This site on a GNAT-family acetyltransferase from Eubacteriales mixes aromatic and aliphatic side chains with acidic and basic ones. A binder had to cover the greasy surface without stranding charges away from water or a partner.

Target sequence: MRRLCCEKFSDFCEVRLLDEKDVELIYGLGVTNPSFYASNGFVPDKNRIKADLRLLPPGKASDDKYFAGFFLSGRMIAAVDLIDGYPDRRTAFIGFFMVDGSLSGKGTGTKIIDGLMNCLKNQGFHFAQLAYESDNRAAEAFWRKNGFETQSTVETEQGRLIVARRSFKDMQ

Starting 65-residue minibinder: MRRGELVYITEVLKLEKLGDKPLYRVYFKDEEGEVLAAEIPASSLEEIEFIAYLLMKHRNTVRVV

The two are predicted to dock like this:
């Protein structure tokens, strides 16, 4: 049983969970972000999207996964893949986040992330956590701007991943 | 439960290493059946699993915001 209400992820978007019937919507979002797919000829892969819709970190179940679309006036403008309680029970993991490329640089991503973080804080999470490639300047700039701080690094054959998280501390 | 099944991890081999952490060669398959491999320094199964999940999420993808 899912414990989060994804409708509360945003104050200004309609939010719903996505599944395999939504692969075309996610593909459409992806084609607006060709640099995201530089290693795949600048286009998304539908089989990869289907896999990501089902991909779970170890020890988690489908009810912990919130692959959610953010809709404004019936148009999906962003998507997130969120895992409740990973890598520990007080943390929400963001495995994927993308905003429609036509909205790039307009503060839309920050507004969506702020709403999501407020929702997670109100649910009692202590952290949100994610990873990005160390040479991805746009991702680094975005996540640092949104309060994510480096926690560790992971060395891979493809390069270095930055593991970063945002703490949900009350101001006292 | 001592062992969880990792759908995408297919094999983990411990390698000898001079250093602070054991080194593992980890094999996994993507959705097309392509074999991916990484050498992961790790002190626990949980750390191997976390890093493997990150590698699955980040295989050949550049994020844009």
């Amino acid at each position: 049983m899912r414990r989060l209400c994804c409708e509360k992820f945003s104050d200004f978007c309609e939010v719903r969970l996505l599944d395999e019937k939504d692969v075309e919507l996610i593909y459409g979002l992806g084609v607006t972000n060709p640099s995201f797919y530089a290693s795949n000829g600048f286009v998304p892969d539908k089989n990869r999207i289907k896999a990501d819709l089902r991909l779970l970190p170890p020890g988690k179940a489908s009810d912990d996964k919130y692959f959610a679309g953010f809709f404004l006036s019936g148009r999906m403008i962003a998507a997130v893949d969120l895992i409740d309680g990973y890598p520990d029970r007080r943390t929400a993991f963001i495995g994927f986040f993308m905003v429609d490329g036509s909205l790039s640089g307009k503060g839309t991503g920050t507004k969506i992330i702020d709403g999501l973080m407020n929702c997670l804080k109100n649910q009692g999470f202590h952290f949100a956590q994610l990873a990005y490639e160390s040479d991805n300047r746009a991702a680094e700039a975005f996540w640092r701007k949104n309060g994510f701080e480096t926690q560790s690094t992971v060395e891979t054959e493809q390069g270095r991943l930055i593991v970063a998280r945002r703490s949900f501390k009350d101001m006292q | 439960m001592r062992r969880g099944e990792l759908v995408y991890i297919t094999e983990v081999l411990k390698l000898e290493k001079l250093g602070d952490k054991p080194l593992y060669r980890v094999y996994f398959k993507d959705e097309e059946g392509e074999v991916l491999a990484a050498e992961i320094p790790a002190s626990s199964l949980e750390e191997i699993e976390f890093i493997a999940y990150l590698l699955m999420k980040h295989r050949n993808t550049v994020r844009v915001v």

All structures and binding outcomes here came from computation, and none was measured. Every replacement was made in the binder, and each variant was compared with the parent sequence, meaning the best design up to that point.

## Variant 1

M56->F + N60->K + R63->K + V64->T was predicted to be helpful and became the parent sequence. Helix position 56 still packed against target L55, while loop residue K60 lay against target S39 instead of making a backbone hydrogen bond to it. Positions 63 and 64 had no steady contact. Binder E32 gained a hydrogen bond to target N47, but no single replacement could be credited.

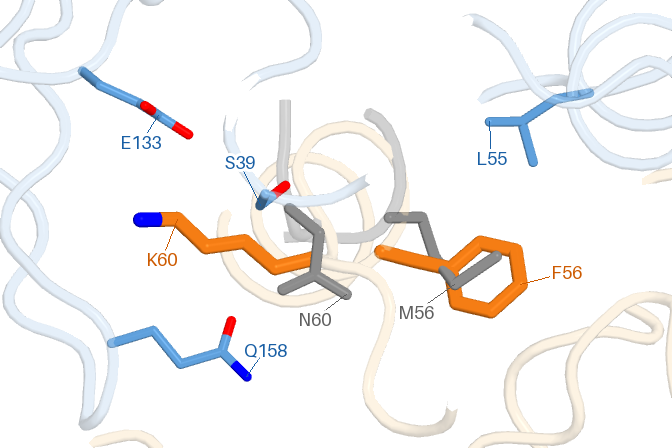
N60->K and M56->F with target S39, L55, E133 and Q158; old side chains are gray, new ones orange and target residues blue. The close-ups each come from a single predicted structure, whose polar contacts are dashed; only those that persist from model to model count as bonds in the text.

## Variant 2

With L6->R + L55->F, predicted affinity fell sharply. Strand residue L6 had rested on target P58, whereas arginine only grazed the target, and binder Y8 lost its hold on target L55 and L56. F55 added target Q158 to its T156 contact, apparently without compensating.

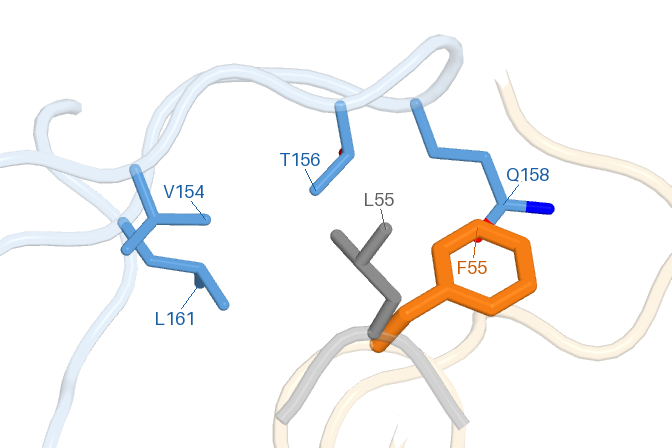
L55->F with target V154, T156, Q158 and L161.

## Variant 3

I51->L + K60->P was predicted to bind worse. Leucine kept the helix contact with target V154, while proline traded target S39 for F42 and Q158. Binder F50 lost target V163. Either the reshaped side chain or a stiffer loop may have disturbed the fit.

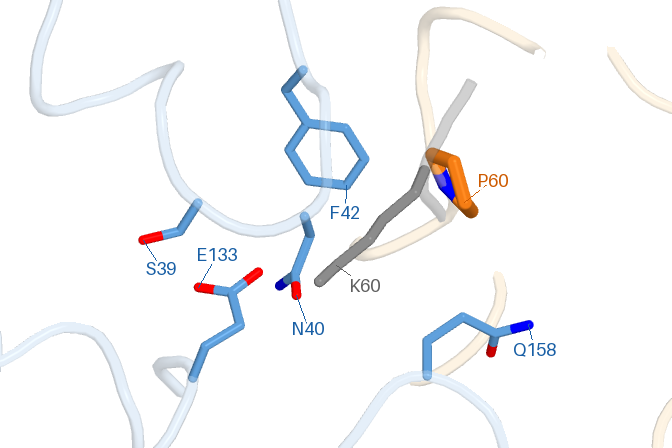
K60->P with target S39, F42 and Q158.

## Variant 4

K63->R + T64->V, restoring two starting residues, was computed to be favorable and was carried forward. Neither strand position touched the target steadily before or after, although binder K60 gained packing against target E133 and L161. Any effect was probably indirect, perhaps through valine's preference for strands.

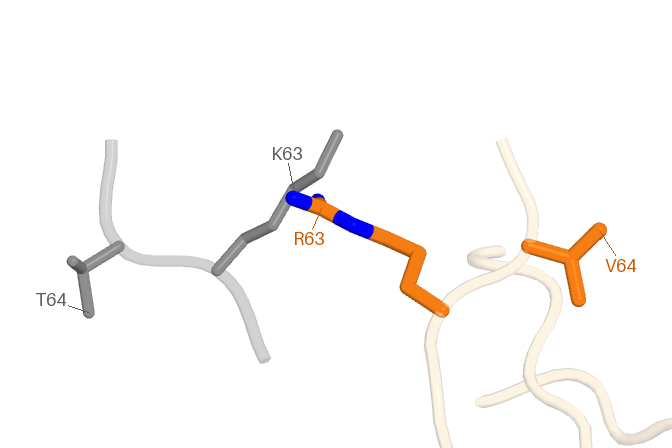
K63->R and T64->V with the old binder laid onto the new pose, and no target residue close enough to draw.

## Variant 5

The modelled interaction got much stronger with V12->I + F56->M, which became the parent sequence. Strand position 12 stayed off the interface and position 56 stayed on target L55, so their own contacts did not explain the gain. The pose shifted, however: binder K57 gained a salt bridge to target D52, L54 packed against target L161, and L6 reached target E157, while Y8 let go.

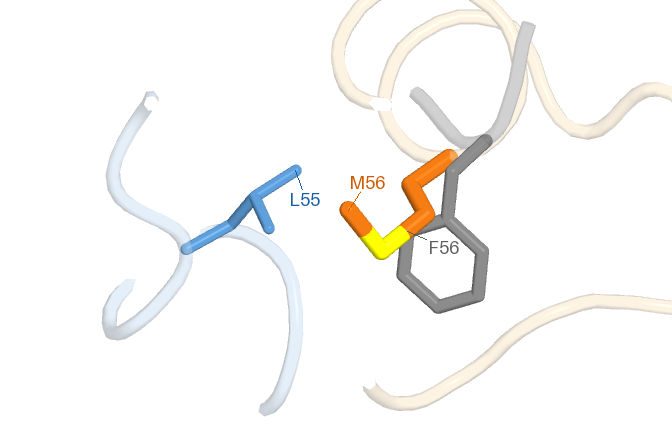
F56->M with target L55.

## Variant 6

L6->Y + Y53->I + R59->W + K60->Y was predicted to be very harmful. In the binder helix, Y53 had spanned target L55, L56, P57, Y86 and F93, but isoleucine reached only P57 and P58. Y60 could not keep lysine's salt bridge to target E133, Y6 hardly met target E157, and W59 stayed on target R48. Lost aromatic packing and lost charge pairing were both plausible causes.

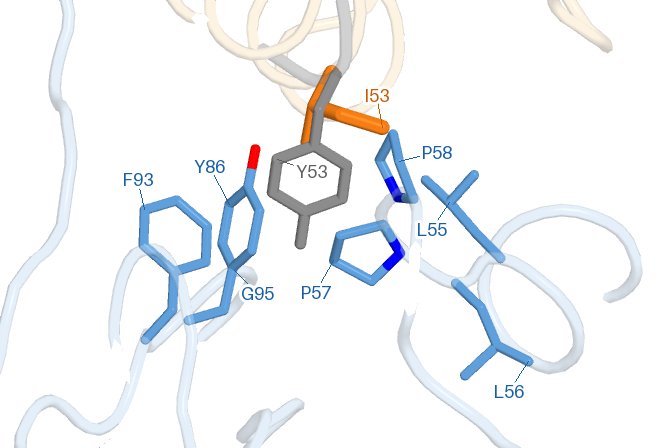
Y53->I with target L55, L56, P57, P58, Y86 and F93.

## Variant 7

Predicted affinity fell with M56->E + H58->F. Glutamate put a charge against nonpolar target L55, a likely cost. F58 kept histidine's contacts with target A131 and L161 and added Y132, while the salt bridge from binder E31 to target R48 disappeared.

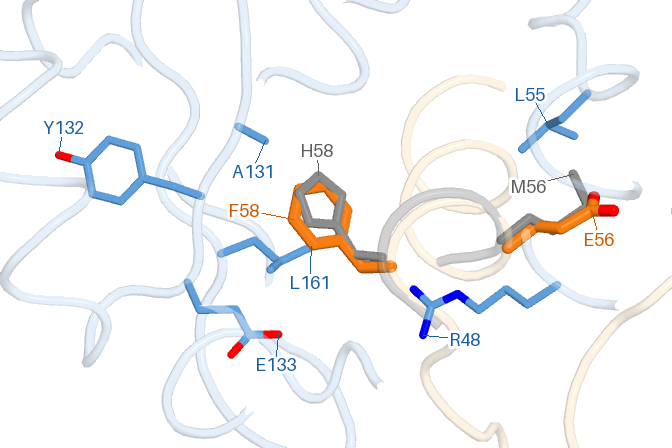
H58->F and M56->E with target L55, A131, Y132 and L161.

## Variant 8

E31->Y + R59->N was computed to be strongly unfavorable. Loop residue 31 exchanged its salt bridge to target R48 for packing on N47, R48 and A51. N59 removed a positive charge near R48 but also most of that contact. The pose moved, pulling binder M56 off target L55 and H58 off target A131.

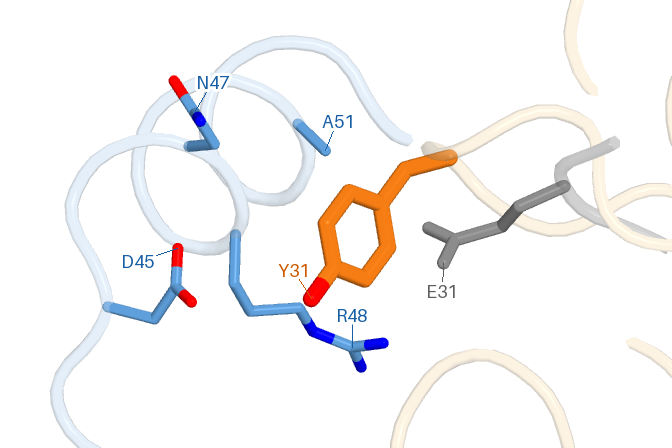
E31->Y with target N47, R48 and A51, the old binder laid onto the new pose.

## Variant 9

Y53->M + K60->S was predicted to bind far worse. Methionine still reached target P57, Y86 and F93 but missed L55 and L56. Serine touched only target T156, giving up Q158 and the E133 salt bridge. Both sites probably benefited from the larger side chain, though their effects were not separated.

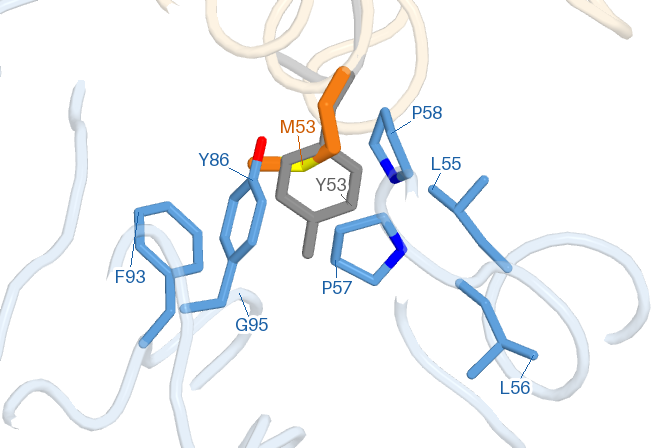
Y53->M with target L55, L56, P57, Y86 and F93.

## Variant 10

The modelled interaction got weaker with E49->A + M56->K + T61->A + R63->S. A49 still met target P58, and K56 placed a charge against target L55. A61 kept the backbone hydrogen bond to target Q158 but lost threonine's additional one. S63 gave up the salt bridge that R63 made to target E157 in the parent sequence, and binder E31 lost its own to target R48.

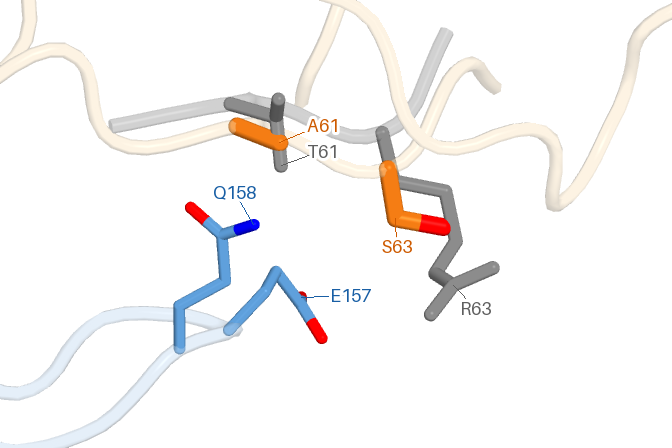
T61->A and R63->S with target E157 and Q158.

## Variant 11

H58->R + K60->H was predicted to be harmless but no improvement, so the parent sequence stayed. R58 left target A131 and took over the salt bridge to target E133, while H60 hydrogen-bonded to target E133 and T156. This suggested that E133 could accept its partner from either position.

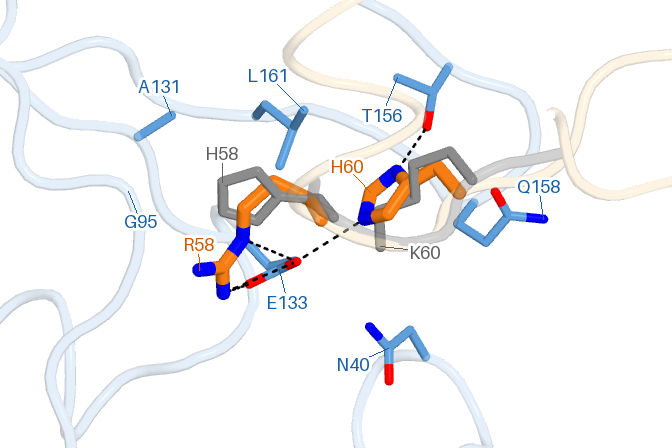
K60->H and H58->R with target A131, E133, T156 and L161.

## Variant 12

With V62->Y + R63->H, predicted affinity dropped steeply. Tyrosine packed against target E157, which valine had only brushed, and histidine replaced the salt bridge to it with hydrogen bonds. Binder L6 lost E157 and K60 lost target T156, so crowding may have compounded the missing charge.

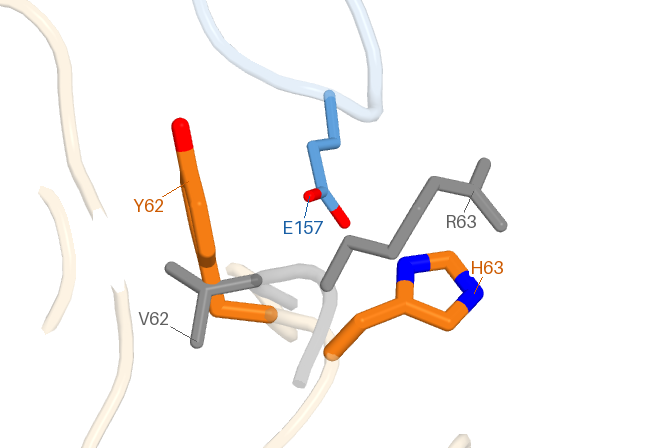
R63->H and V62->Y with target E157.

## Variant 13

E31->D + E49->Q left predicted affinity about level and was not kept. The shorter acid still formed a salt bridge with target R48, and glutamine lay on target P58 as glutamate had. Charge seemed to matter more than length at position 31.

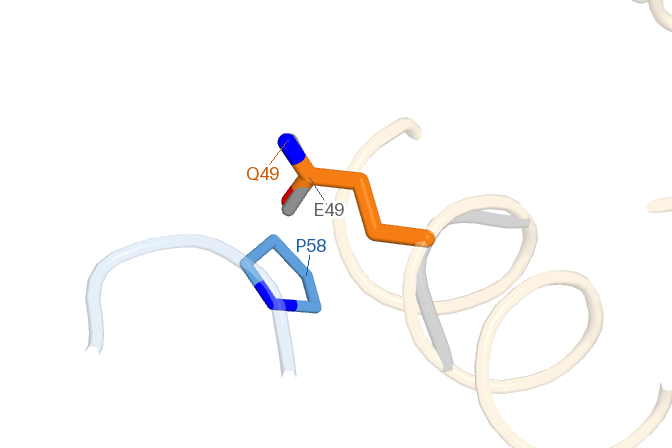
E49->Q with target P58.

## Variant 14

F50->W + K60->T was computed to be highly unfavorable. Tryptophan touched the same target residues, Y86, F93 and V163, but binder L54 lost target A131 and L161, as though the larger ring had displaced the helix. Threonine reached only target T156, and the salt bridges to target E133 and R48 both went.

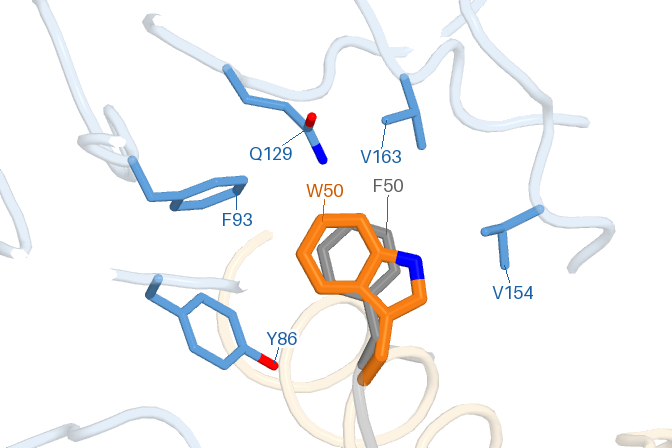
F50->W with target Y86, F93 and V163.

## Variant 15

F50->L + M56->L was predicted to bind worse. L50 kept target Y86 and F93 but fell short of V163, suggesting an underfilled site. L56 still met target L55, while binder K60 lost its packing against target E133.

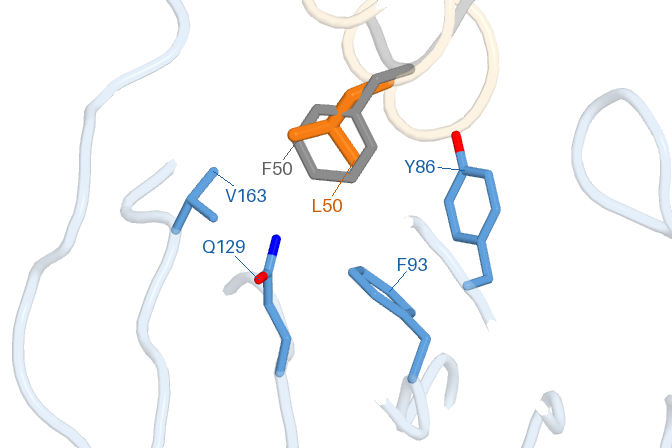
F50->L with target Y86, F93 and V163.

## Variant 16

E49->K + T61->K was computed to be roughly neutral, leaving the parent sequence in place. Position 49 stayed on target P58 despite the charge reversal. K61 kept the backbone hydrogen bond to target Q158 and replaced the other with packing, so threonine's hydroxyl appeared dispensable.

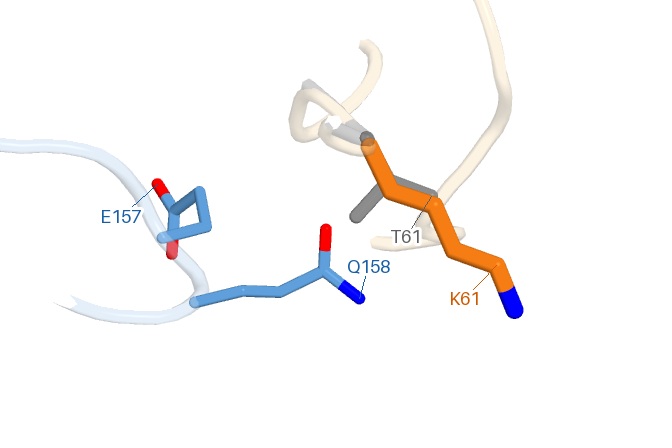
T61->K with target E157 and Q158.

## What the predictions favored

The best design was variant 5, which differed from the start only by V12->I + N60->K and was predicted to bind far better, with a confidently modelled interface.

Final sequence: MRRGELVYITEILKLEKLGDKPLYRVYFKDEEGEVLAAEIPASSLEEIEFIAYLLMKHRKTVRVV

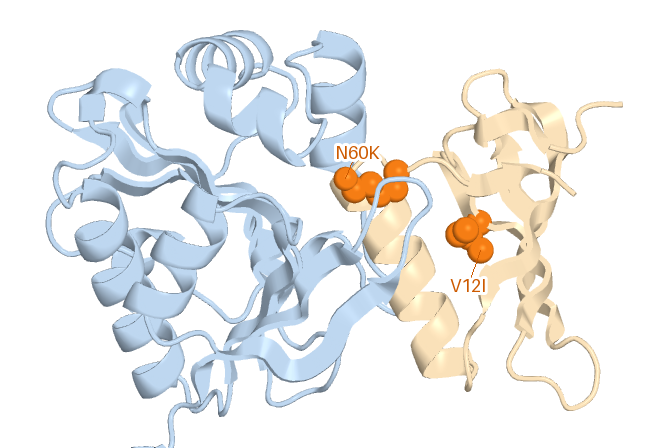
The whole final complex, with the target pale blue, the binder pale orange and side chains that differ from the start as orange spheres.

The predictions favored a largely nonpolar helix face. Binder F50 and Y53 covered target Y86 and F93, with Y53 extending to the L55–P57 loop. Binder I51, L54 and L55 met target V154, L161 and T156 respectively, and M56 lay on target L55. K57, never varied, paired with target D52 and D81.

Around that core, they favored complementary charges: an acid at binder position 31 for target R48, a base at 60 or 58 for target E133, and arginine at 63 for target E157. Positions 49 and 61 tolerated other polar side chains.

The changes to avoid, each seen only alongside others, were resizing F50, removing the ring at 53, charging 56, shortening 60 to serine or threonine, adding bulk at 62, and leaving target R48, E133 or E157 without a charged partner.